# Antibody Fv design against an HMA domain-containing protein

The target was an HMA domain-containing protein from Actinomycetes.

Target sequence: MSETTTYTVTGMTCEHCAASVTEEISELAGVEGVDVVVETGAVTVTSAAPLDESAVRAAVEEAGYALA

Starting Fv, numbered sequentially along each chain: VH: QVQLVQSGAEVKKPGASVKVSCKASGYTFTDYDINWVRQATGQGLEWMGWIYRSGRFTGYAQKFQGRVTMTRNTSISTAYMELSSLRSEDTAVYYCARFYFGGEINYFDYWGQGTTVTVSS VL: QSVLTQPPSVSAAPGQKVTISCSGSSSLFGRNSVSWYQQLPGTAPKLLIYDDNKRPSGIPDRFSGSKSGTSATLGITGLQTGDEADYYCGTSNSDPDNAYVFGGGTKLTVL

In silico complex, binder last:
Amino acid sequence: MSETTTYTVTGMTCEHCAASVTEEISELAGVEGVDVVVETGAVTVTSAAPLDESAVRAAVEEAGYALA
Amino acid sequence: QVQLVQSGAEVKKPGASVKVSCKASGYTFTDYDINWVRQATGQGLEWMGWIYRSGRFTGYAQKFQGRVTMTRNTSISTAYMELSSLRSEDTAVYYCARFYFGGEINYFDYWGQGTTVTVSS
Amino acid sequence: QSVLTQPPSVSAAPGQKVTISCSGSSSLFGRNSVSWYQQLPGTAPKLLIYDDNKRPSGIPDRFSGSKSGTSATLGITGLQTGDEADYYCGTSNSDPDNAYVFGGGTKLTVL
């Protein structure tokens, strides 16, 4: 059963930024999909089980952005 | 010294395909995106698309969707742009360019020398 | 859709000052900084200004940039015949099918 969680990521202003965030979050175990809306900063993650927010935060920071 | 060296000029007939290469040196190739920009004679710069530094993602301008493929081979630090179903309107100089992004700051800091593609019958 | 508008040409005498404007929508200019590119005749474009007003190494300080609201401006003082070129503004965009936008270009003639 898949889980879907939407995070707000600050600092993304372009599609190149979205690709970086998507790549880092996709490396987390159990992630099945990532959908980014640059206009709003909304990042929707589909995963096999609920993700640890601290892991998502670390992935977003590795990409160079911040979790709100 | 950062360099982007492109393949040589091409002459093609309508309906053919062209593949332009862009060999990078002087930096860590996998740290930067590559974008492709073309310019017809006497015209402005036209953004065609980009390929993400890992090669995992691409984005193409709407008018080239379905005709363009951008790839990269990290083992030889080379990016490629292939344009199919060529028309006379595709006659242009094609540039690769290294793209920097961070926060709100985005720019092309190094450009290839350009590759002239001529499409004529 | 997303368009950066530049005058098609400007001209001035050697030693004079010229400005080149670049106008865009608030959705385009409110999110990303502006860069300017110089294209000398027969050559590839070269980065001239980034982050609205910063010069890369090797660009003399007679080239300047600014951005305010929906307008960006490139300023060139002490014009030289070697400044005769096409100038383009550009910025990143959040549309996946149009991720970077260039202005139409401005031809500078030094008379």
């Amino acid at each position: 059963m898949s889980e879907t969680t939407t995070y707000t990521v600050t600092g993304m202003t372009c599609e190149h930024c979205a690709a970086s965030v998507t790549e880092e979050i996709s490396e987390l175990a159990g992630v099945e999909g990532v959908d980014v809306v640059v206009e709003t900063g909304a990042v929707t993650v589909t995963s096999a089980a609920p993700l640890d927010e601290s892991a998502v935060r670390a992935a977003v920071e590795e990409a160079g952005y911040a979790l709100a | 010294q950062v360099q982007l060296v492109q393949s040589g000029a091409e002459v093609k007939k309508p309906g053919a395909s062209v593949k332009v290469s862009c060999k990078a040196s002087g930096y860590t190739f996998t740290d930067y995106d590559i974008n492709w920009v073309r310019q017809a004679t006497g015209q402005g710069l036209e953004w065609m698309g980009w390929i993400y530094r890992s090669g995992r993602f691409t984005g193409y301008a709407q008018k080239f969707q379905g005709r363009v493929t951008m790839t990269r081979n990290t083992s030889i630090s080379t990016a490629y742009m292939e344009l199919s179903s060529l028309r006379s309107e595709d006659t242009a100089v094609y540039y690769c360019a290294r793209f920097y992004f961070g926060g709100e700051i985005n720019y092309f800091d190094y450009w290839g020398q350009g590759t002239t593609v001529t499409v004529s019958s | 859709q997303s368009v950066l508008t530049q005058p098609p040409s400007v001209s001035a005498a050697p030693g004079q000052k010229v400005t080149i404007s670049c106008s865009g929508s608030s959705s385009l200019f409110g999110r990303n900084s502006v860069s300017w590119y110089q294209q000398l005749p027969g050559t590839a474009p070269k980065l001239l200004i980034y982050d609205d007003n910063k010069r890369p190494s090797g660009i003399p300080d007679r080239f300047s940039g600014s951005k305010s609201g929906t307008s960006a401006t490139l300023g060139i003082t002490g014009l030289q015949t070697g400044d005769e070129a096409d100038y383009y503004c550009g910025t990143s965009n959040s549309d996946p099918d149009n991720a970077y936008v260039f202005g139409g270009g401005t031809k500078l003639t030094v008379l």

All structures and binding outcomes were computed, and none was checked by experiment.

## Step 1

The changes were heavy-chain F57Y/G102E and light-chain D52N. Only F57 had steady contacts, with target A19, T22 and E23. Predicted binding was about the same, and the parent stayed. Y57 kept target T22 and E23, suggesting that either ring suited this helix.

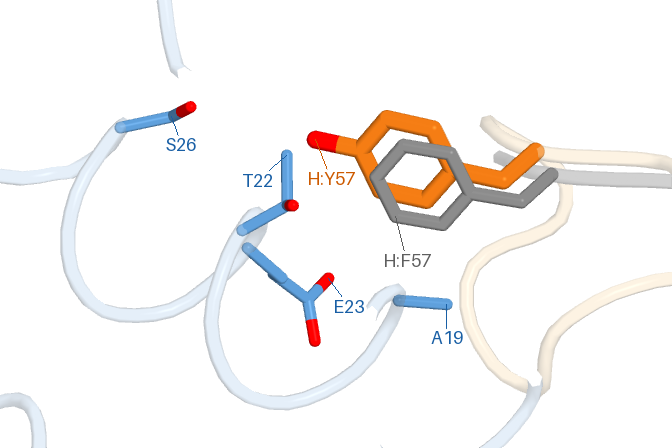
Heavy-chain F57Y near target A19, T22 and E23, with the old side chain gray, the new one orange and target residues blue. Dashes in these pictures mark polar contacts in a single prediction; the text follows the consensus of the predictions, so the two can differ.

## Step 2

Heavy-chain F99T/N106S replaced a ring lying against target H16 and an amide grazing target C14. With these changes, modelled binding weakened. No reliable pose emerged; threonine may have been too small and polar for position 99.

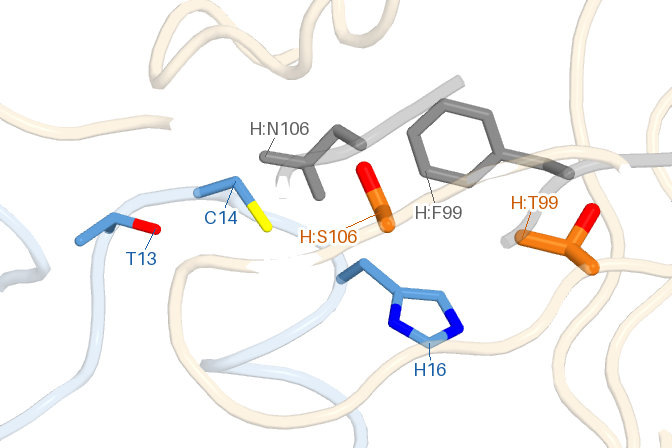
Heavy-chain F99T/N106S near target T13, C14 and H16.

## Step 3

Heavy-chain Y52F/R56I/F99I came next. Y52 had contacted target A19 and S20 and hydrogen-bonded to E23, R56 had grazed that helix, and F99 had met target H16. The variant was expected to bind about as well as the parent, which was retained. I99 lost contact, but target H16 gained packing from F52 and hydrogen bonds from heavy-chain D33 and R53, possibly compensating.

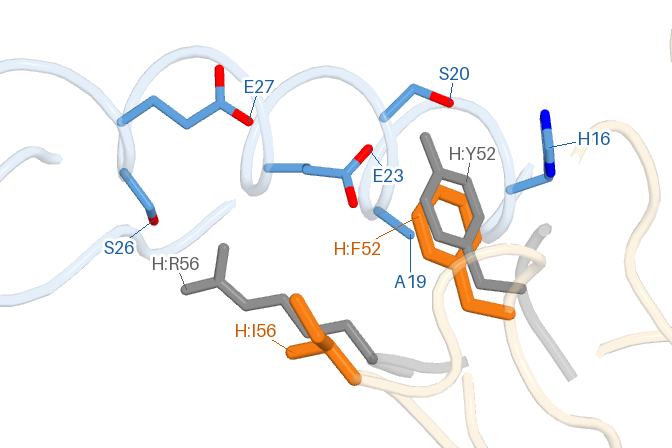
Heavy-chain Y52F/R56I near target H16, A19, S20 and E23.

## Step 4

Heavy-chain F57V/F99R and light-chain N32P altered residues touching the target's A19–E23 stretch, H16 and T13, respectively. This was likely a poorer binder than the parent. Its placement was uncertain, but proline could not have reproduced the asparagine's hydrogen bonds to target T13.

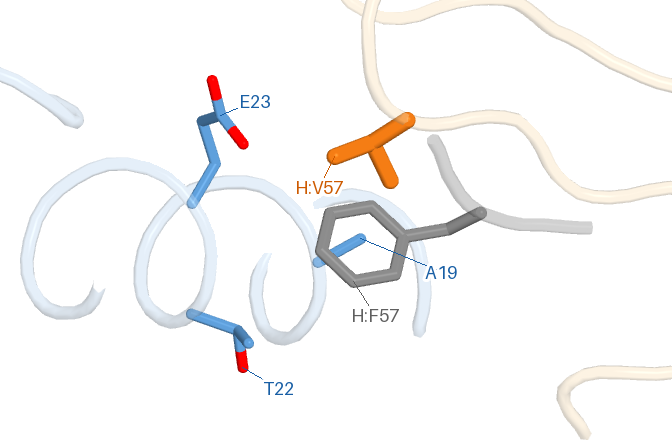
Heavy-chain F57V near target A19, T22 and E23.

## Step 5

Heavy-chain F101L accompanied light-chain S94T. F101 had rested on target H16, C17 and S20, while S94 had touched target V38 and hydrogen-bonded to E39. The pair weakened predicted binding. No dependable complex formed, perhaps because leucine lacked the ring's flat face.

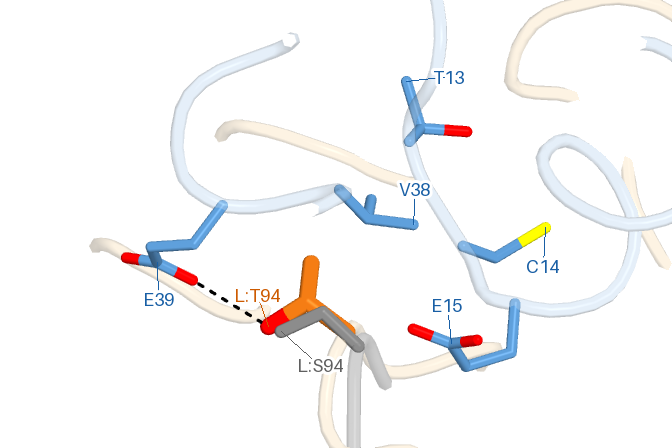
Light-chain S94T near target E15, V38 and E39.

## Step 6

The changes were heavy-chain F101Y/G103Y and light-chain N98D. F101 had covered target H16, C17 and S20, the G103 backbone had hydrogen-bonded to target T13, and N98 had no steady partner. Predicted binding improved, and this became the parent.

Y101 kept target H16 and C17, while Y103 spread over target T10, G11 and Y65 and hydrogen-bonded to T10. Heavy-chain D33 and N35 engaged target H16, although two light-chain hydrogen bonds to the target backbone disappeared. The added surface at 103 plausibly helped, but no change was tested alone.

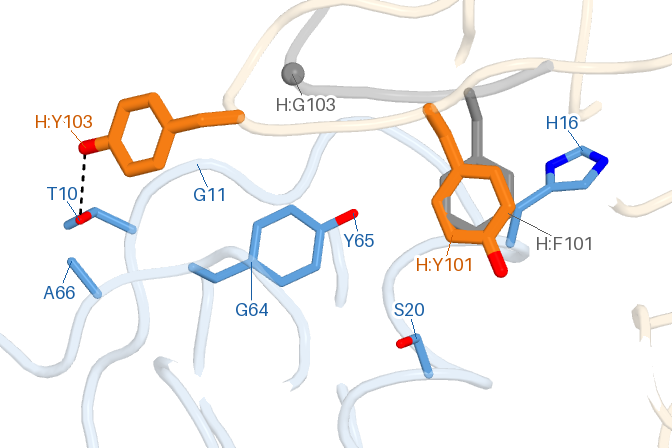
Heavy-chain F101Y/G103Y near target T10, G11, H16 and Y65.

## Step 7

Heavy-chain G102E/E104R joined light-chain D52N. E104 had touched target G11 and T13, sharing a backbone hydrogen bond with G11; the others made little or no contact. The computed result was a loss relative to the parent. R104 kept only target T13, and heavy-chain Y103 lost target T10, suggesting that the loop had shifted.

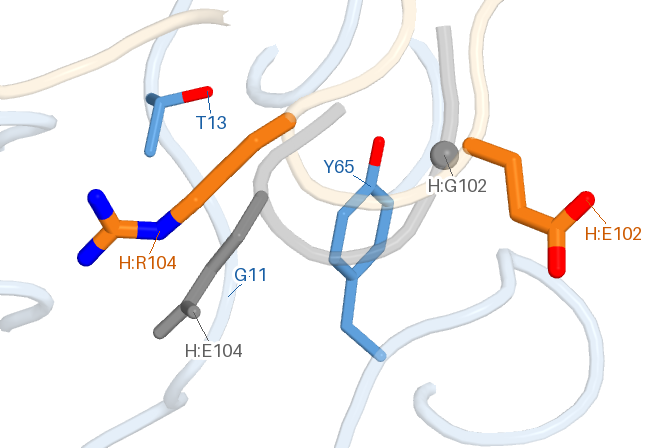
Heavy-chain G102E/E104R near target G11, T13 and Y65.

## Step 8

Heavy-chain G102R came with light-chain R31S/S94D. G102 had skimmed target G11 and Y65, while R31 and S94 had both engaged target V38 and E39. The variant was expected to bind far less tightly than the parent. Its pose was unresolved; removing a positive charge and adding a negative one beside target E39 may have caused repulsion.

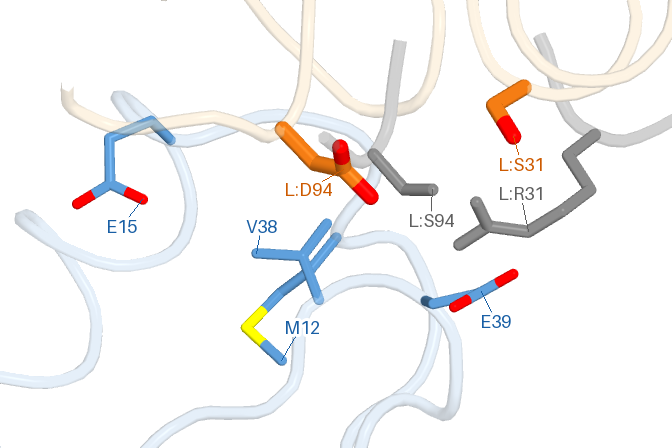
Light-chain R31S/S94D near target M12, E15, V38 and E39.

## Step 9

Heavy-chain F99N/Y103Q and light-chain N32E replaced residues contacting target H16, the T10/G11/Y65 patch and T13, respectively. This was likely a far poorer binder than the parent. It could not be placed reliably, and trading two rings for polar amides probably cost packing.

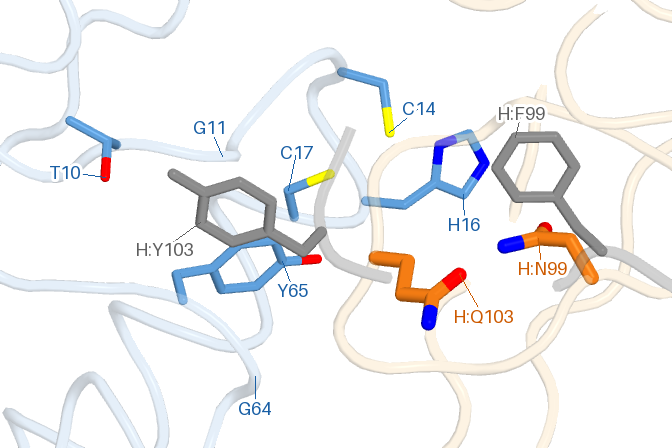
Heavy-chain F99N/Y103Q, overlaid on the parent's pose, near target T10, G11, H16 and Y65.

## Step 10

Heavy-chain F57L/Y103F and light-chain N32H affected contacts with target A19/T22, T10/G11/Y65 and T13, respectively. Together they sharply weakened modelled binding, leaving no trustworthy pose. F103 lacked a hydroxyl to offer target T10, although either accompanying change could also have been responsible.

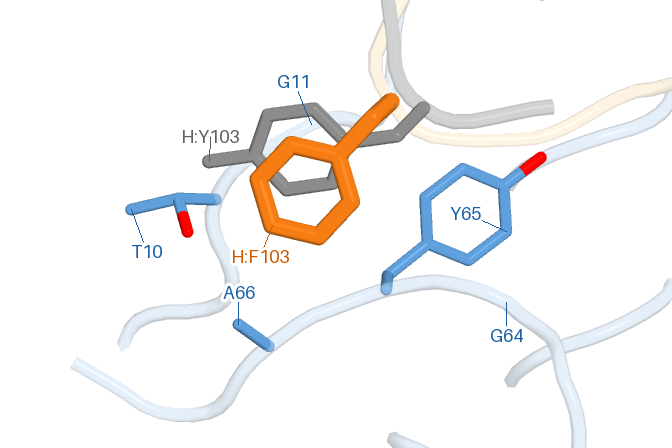
Heavy-chain Y103F near target T10, G11 and Y65.

## Step 11

Heavy-chain Y101V/G102M accompanied light-chain S94R. The old residues had covered target H16/C17, brushed G11/Y65 and touched V38/E39, respectively. Binding was predicted to suffer, and the new contacts were uncertain. Any attraction between R94 and target E39 apparently failed to offset costs such as the missing ring at 101.

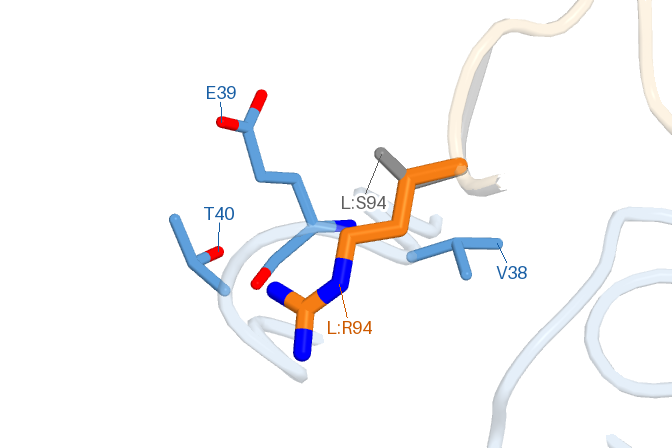
Light-chain S94R, overlaid on the parent's pose, near target V38, E39 and T40.

## Step 12

Heavy-chain Y103S came with light-chain S92G/P96H. The old residues had covered target T10/G11/Y65, grazed T13/C14 and rested on E15, respectively. With these changes, computed binding fell steeply. No convincing pose remained; serine probably could not span the tyrosine's patch, and the light-chain loop may have loosened.

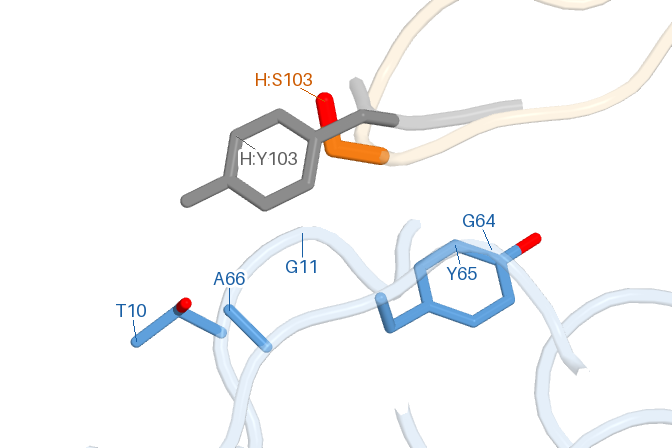
Heavy-chain Y103S near target T10, G11 and Y65.

## Step 13

Heavy-chain F57Y/N106D and light-chain D95N were made on the step 6 parent. F57 had touched target A19 and T22, N106 had hydrogen-bonded to target T13, and D95 had no stable contact. The variant was expected to bind far more tightly and became the parent.

All three positions kept their contact patterns. Heavy-chain D33 gained a hydrogen bond to target H16, and heavy-chain E104 lost its packing against target T13. These small differences did not explain so large a gain.

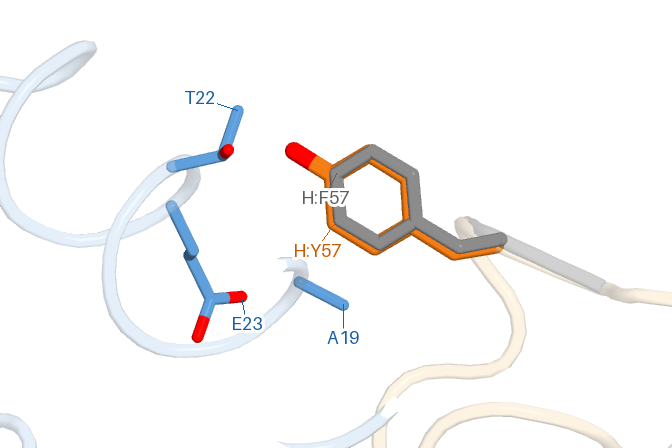
Heavy-chain F57Y near target A19, T22 and E23.

## Step 14

Heavy-chain Y101F joined light-chain R31K/S94K. Y101 had covered target C14, H16 and C17. Both light-chain residues had touched target E39, and R31 had hydrogen-bonded to the target backbone at M12 and V38. The prediction was a large loss relative to the parent, with no settled pose. Phenylalanine had served at 101 in the starting design, so the lysines may have contributed.

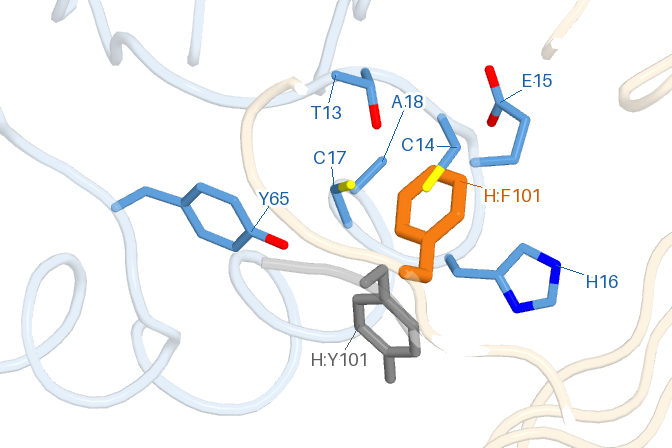
Heavy-chain Y101F, overlaid on the parent's pose, near target C14, H16 and C17.

## Step 15

Heavy-chain Y52F accompanied light-chain S94Y. Y52 had lain along target A19, S20 and E23, hydrogen-bonding to the last, and S94 had touched target E39. This was likely a better binder, and it became the parent. F52 kept the packing without the hydrogen bond, while Y94 reached both target V38 and E39. Since Y52F had appeared in the neutral step 3, the broader contact at 94 seemed the likelier cause, though it was not isolated.

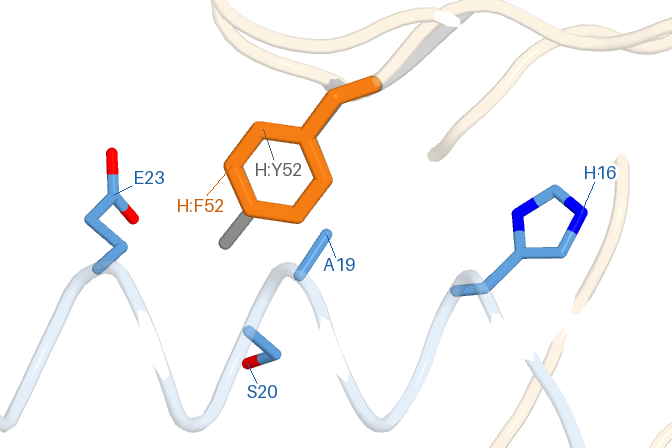
Heavy-chain Y52F near target H16, A19, S20 and E23.

## Step 16

Heavy-chain Y101K/G102A replaced the ring over target C14, H16 and C17 and the glycine skimming target G11 and Y65. The pair greatly weakened predicted binding and gave no reliable complex. Flexible, charged lysine probably substituted poorly for the ring, and alanine may have restricted the loop.

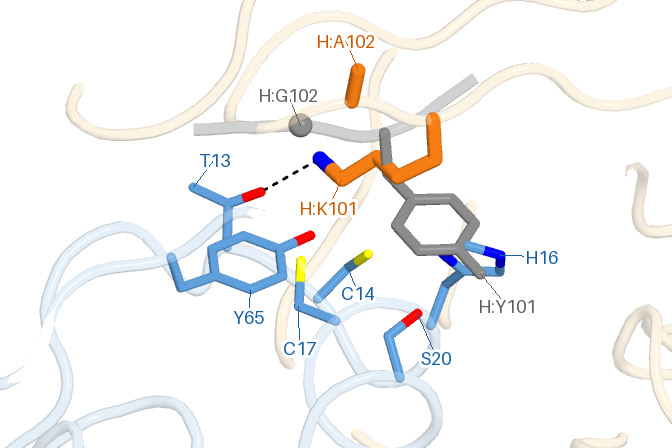
Heavy-chain Y101K/G102A near target C14, H16, C17 and Y65.

## Step 17

Heavy-chain N35Y/F52K/Y57F altered a hydrogen-bond partner of target H16 and two rings along the target's A19–E23 stretch. Modelled binding was severely compromised. The pose was indeterminate; tyrosine may have crowded target H16, while lysine removed an aromatic face from the helix.

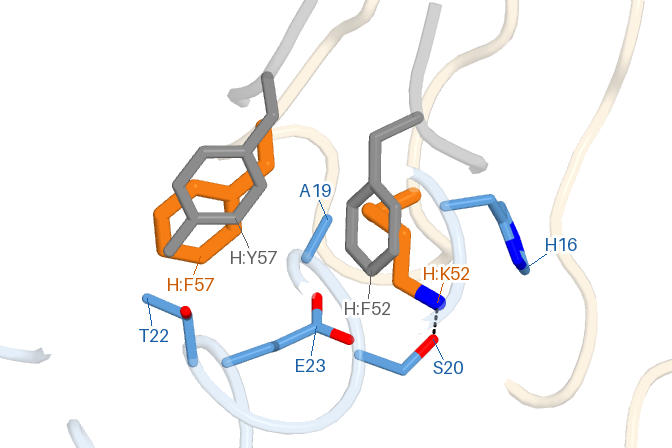
Heavy-chain F52K/Y57F near target A19, S20, T22 and E23.

## Final design

The step 15 design was the best, with far better predicted binding than the start. It carried heavy-chain Y52F/F57Y/F101Y/G103Y/N106D and light-chain S94Y/D95N/N98D.

Final sequence: VH: QVQLVQSGAEVKKPGASVKVSCKASGYTFTDYDINWVRQATGQGLEWMGWIFRSGRYTGYAQKFQGRVTMTRNTSISTAYMELSSLRSEDTAVYYCARFYYGYEIDYFDYWGQGTTVTVSS VL: QSVLTQPPSVSAAPGQKVTISCSGSSSLFGRNSVSWYQQLPGTAPKLLIYDDNKRPSGIPDRFSGSKSGTSATLGITGLQTGDEADYYCGTSNYNPDDAYVFGGGTKLTVL

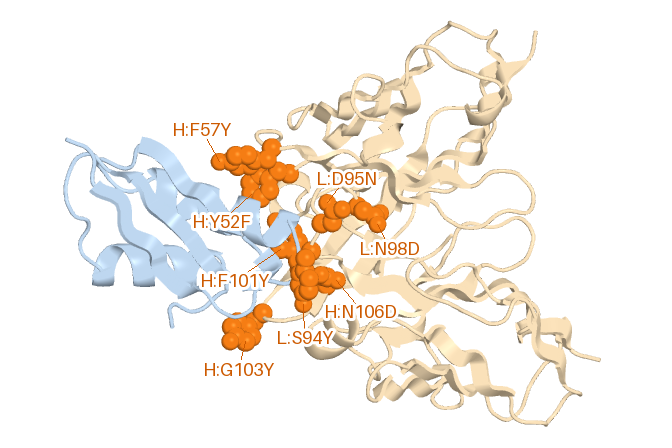
The final complex, with the target pale blue, the binder pale orange and side chains differing from the start as orange spheres.

## What the target wanted

The predictions favored aromatic cover over the target's E15–E23 helical stretch, supplied by heavy-chain W50, F52, Y57, F99 and Y101. Position 52 needed no hydroxyl, and 99 tolerated hydrophobic isoleucine in one combination. Short polar side chains provided hydrogen bonds, from heavy-chain D33 and N35 to target H16 and from heavy-chain D106 to target T13. Heavy-chain R53 formed a salt bridge with target E23.

Elsewhere, the favored arrangement placed heavy-chain Y103 on target T10, G11 and Y65, heavy-chain E104 against target G11, light-chain Y94 on target V38 and E39, and light-chain P96 on target E15.

The predictions disfavored combinations with non-aromatic residues at heavy-chain 52, 57 or 101, polar ones at 99, or replacements of Y103. The same held for charges at light-chain 94 and replacements of light-chain R31 or N32. Because changes always came in groups, these preferences remained inferences.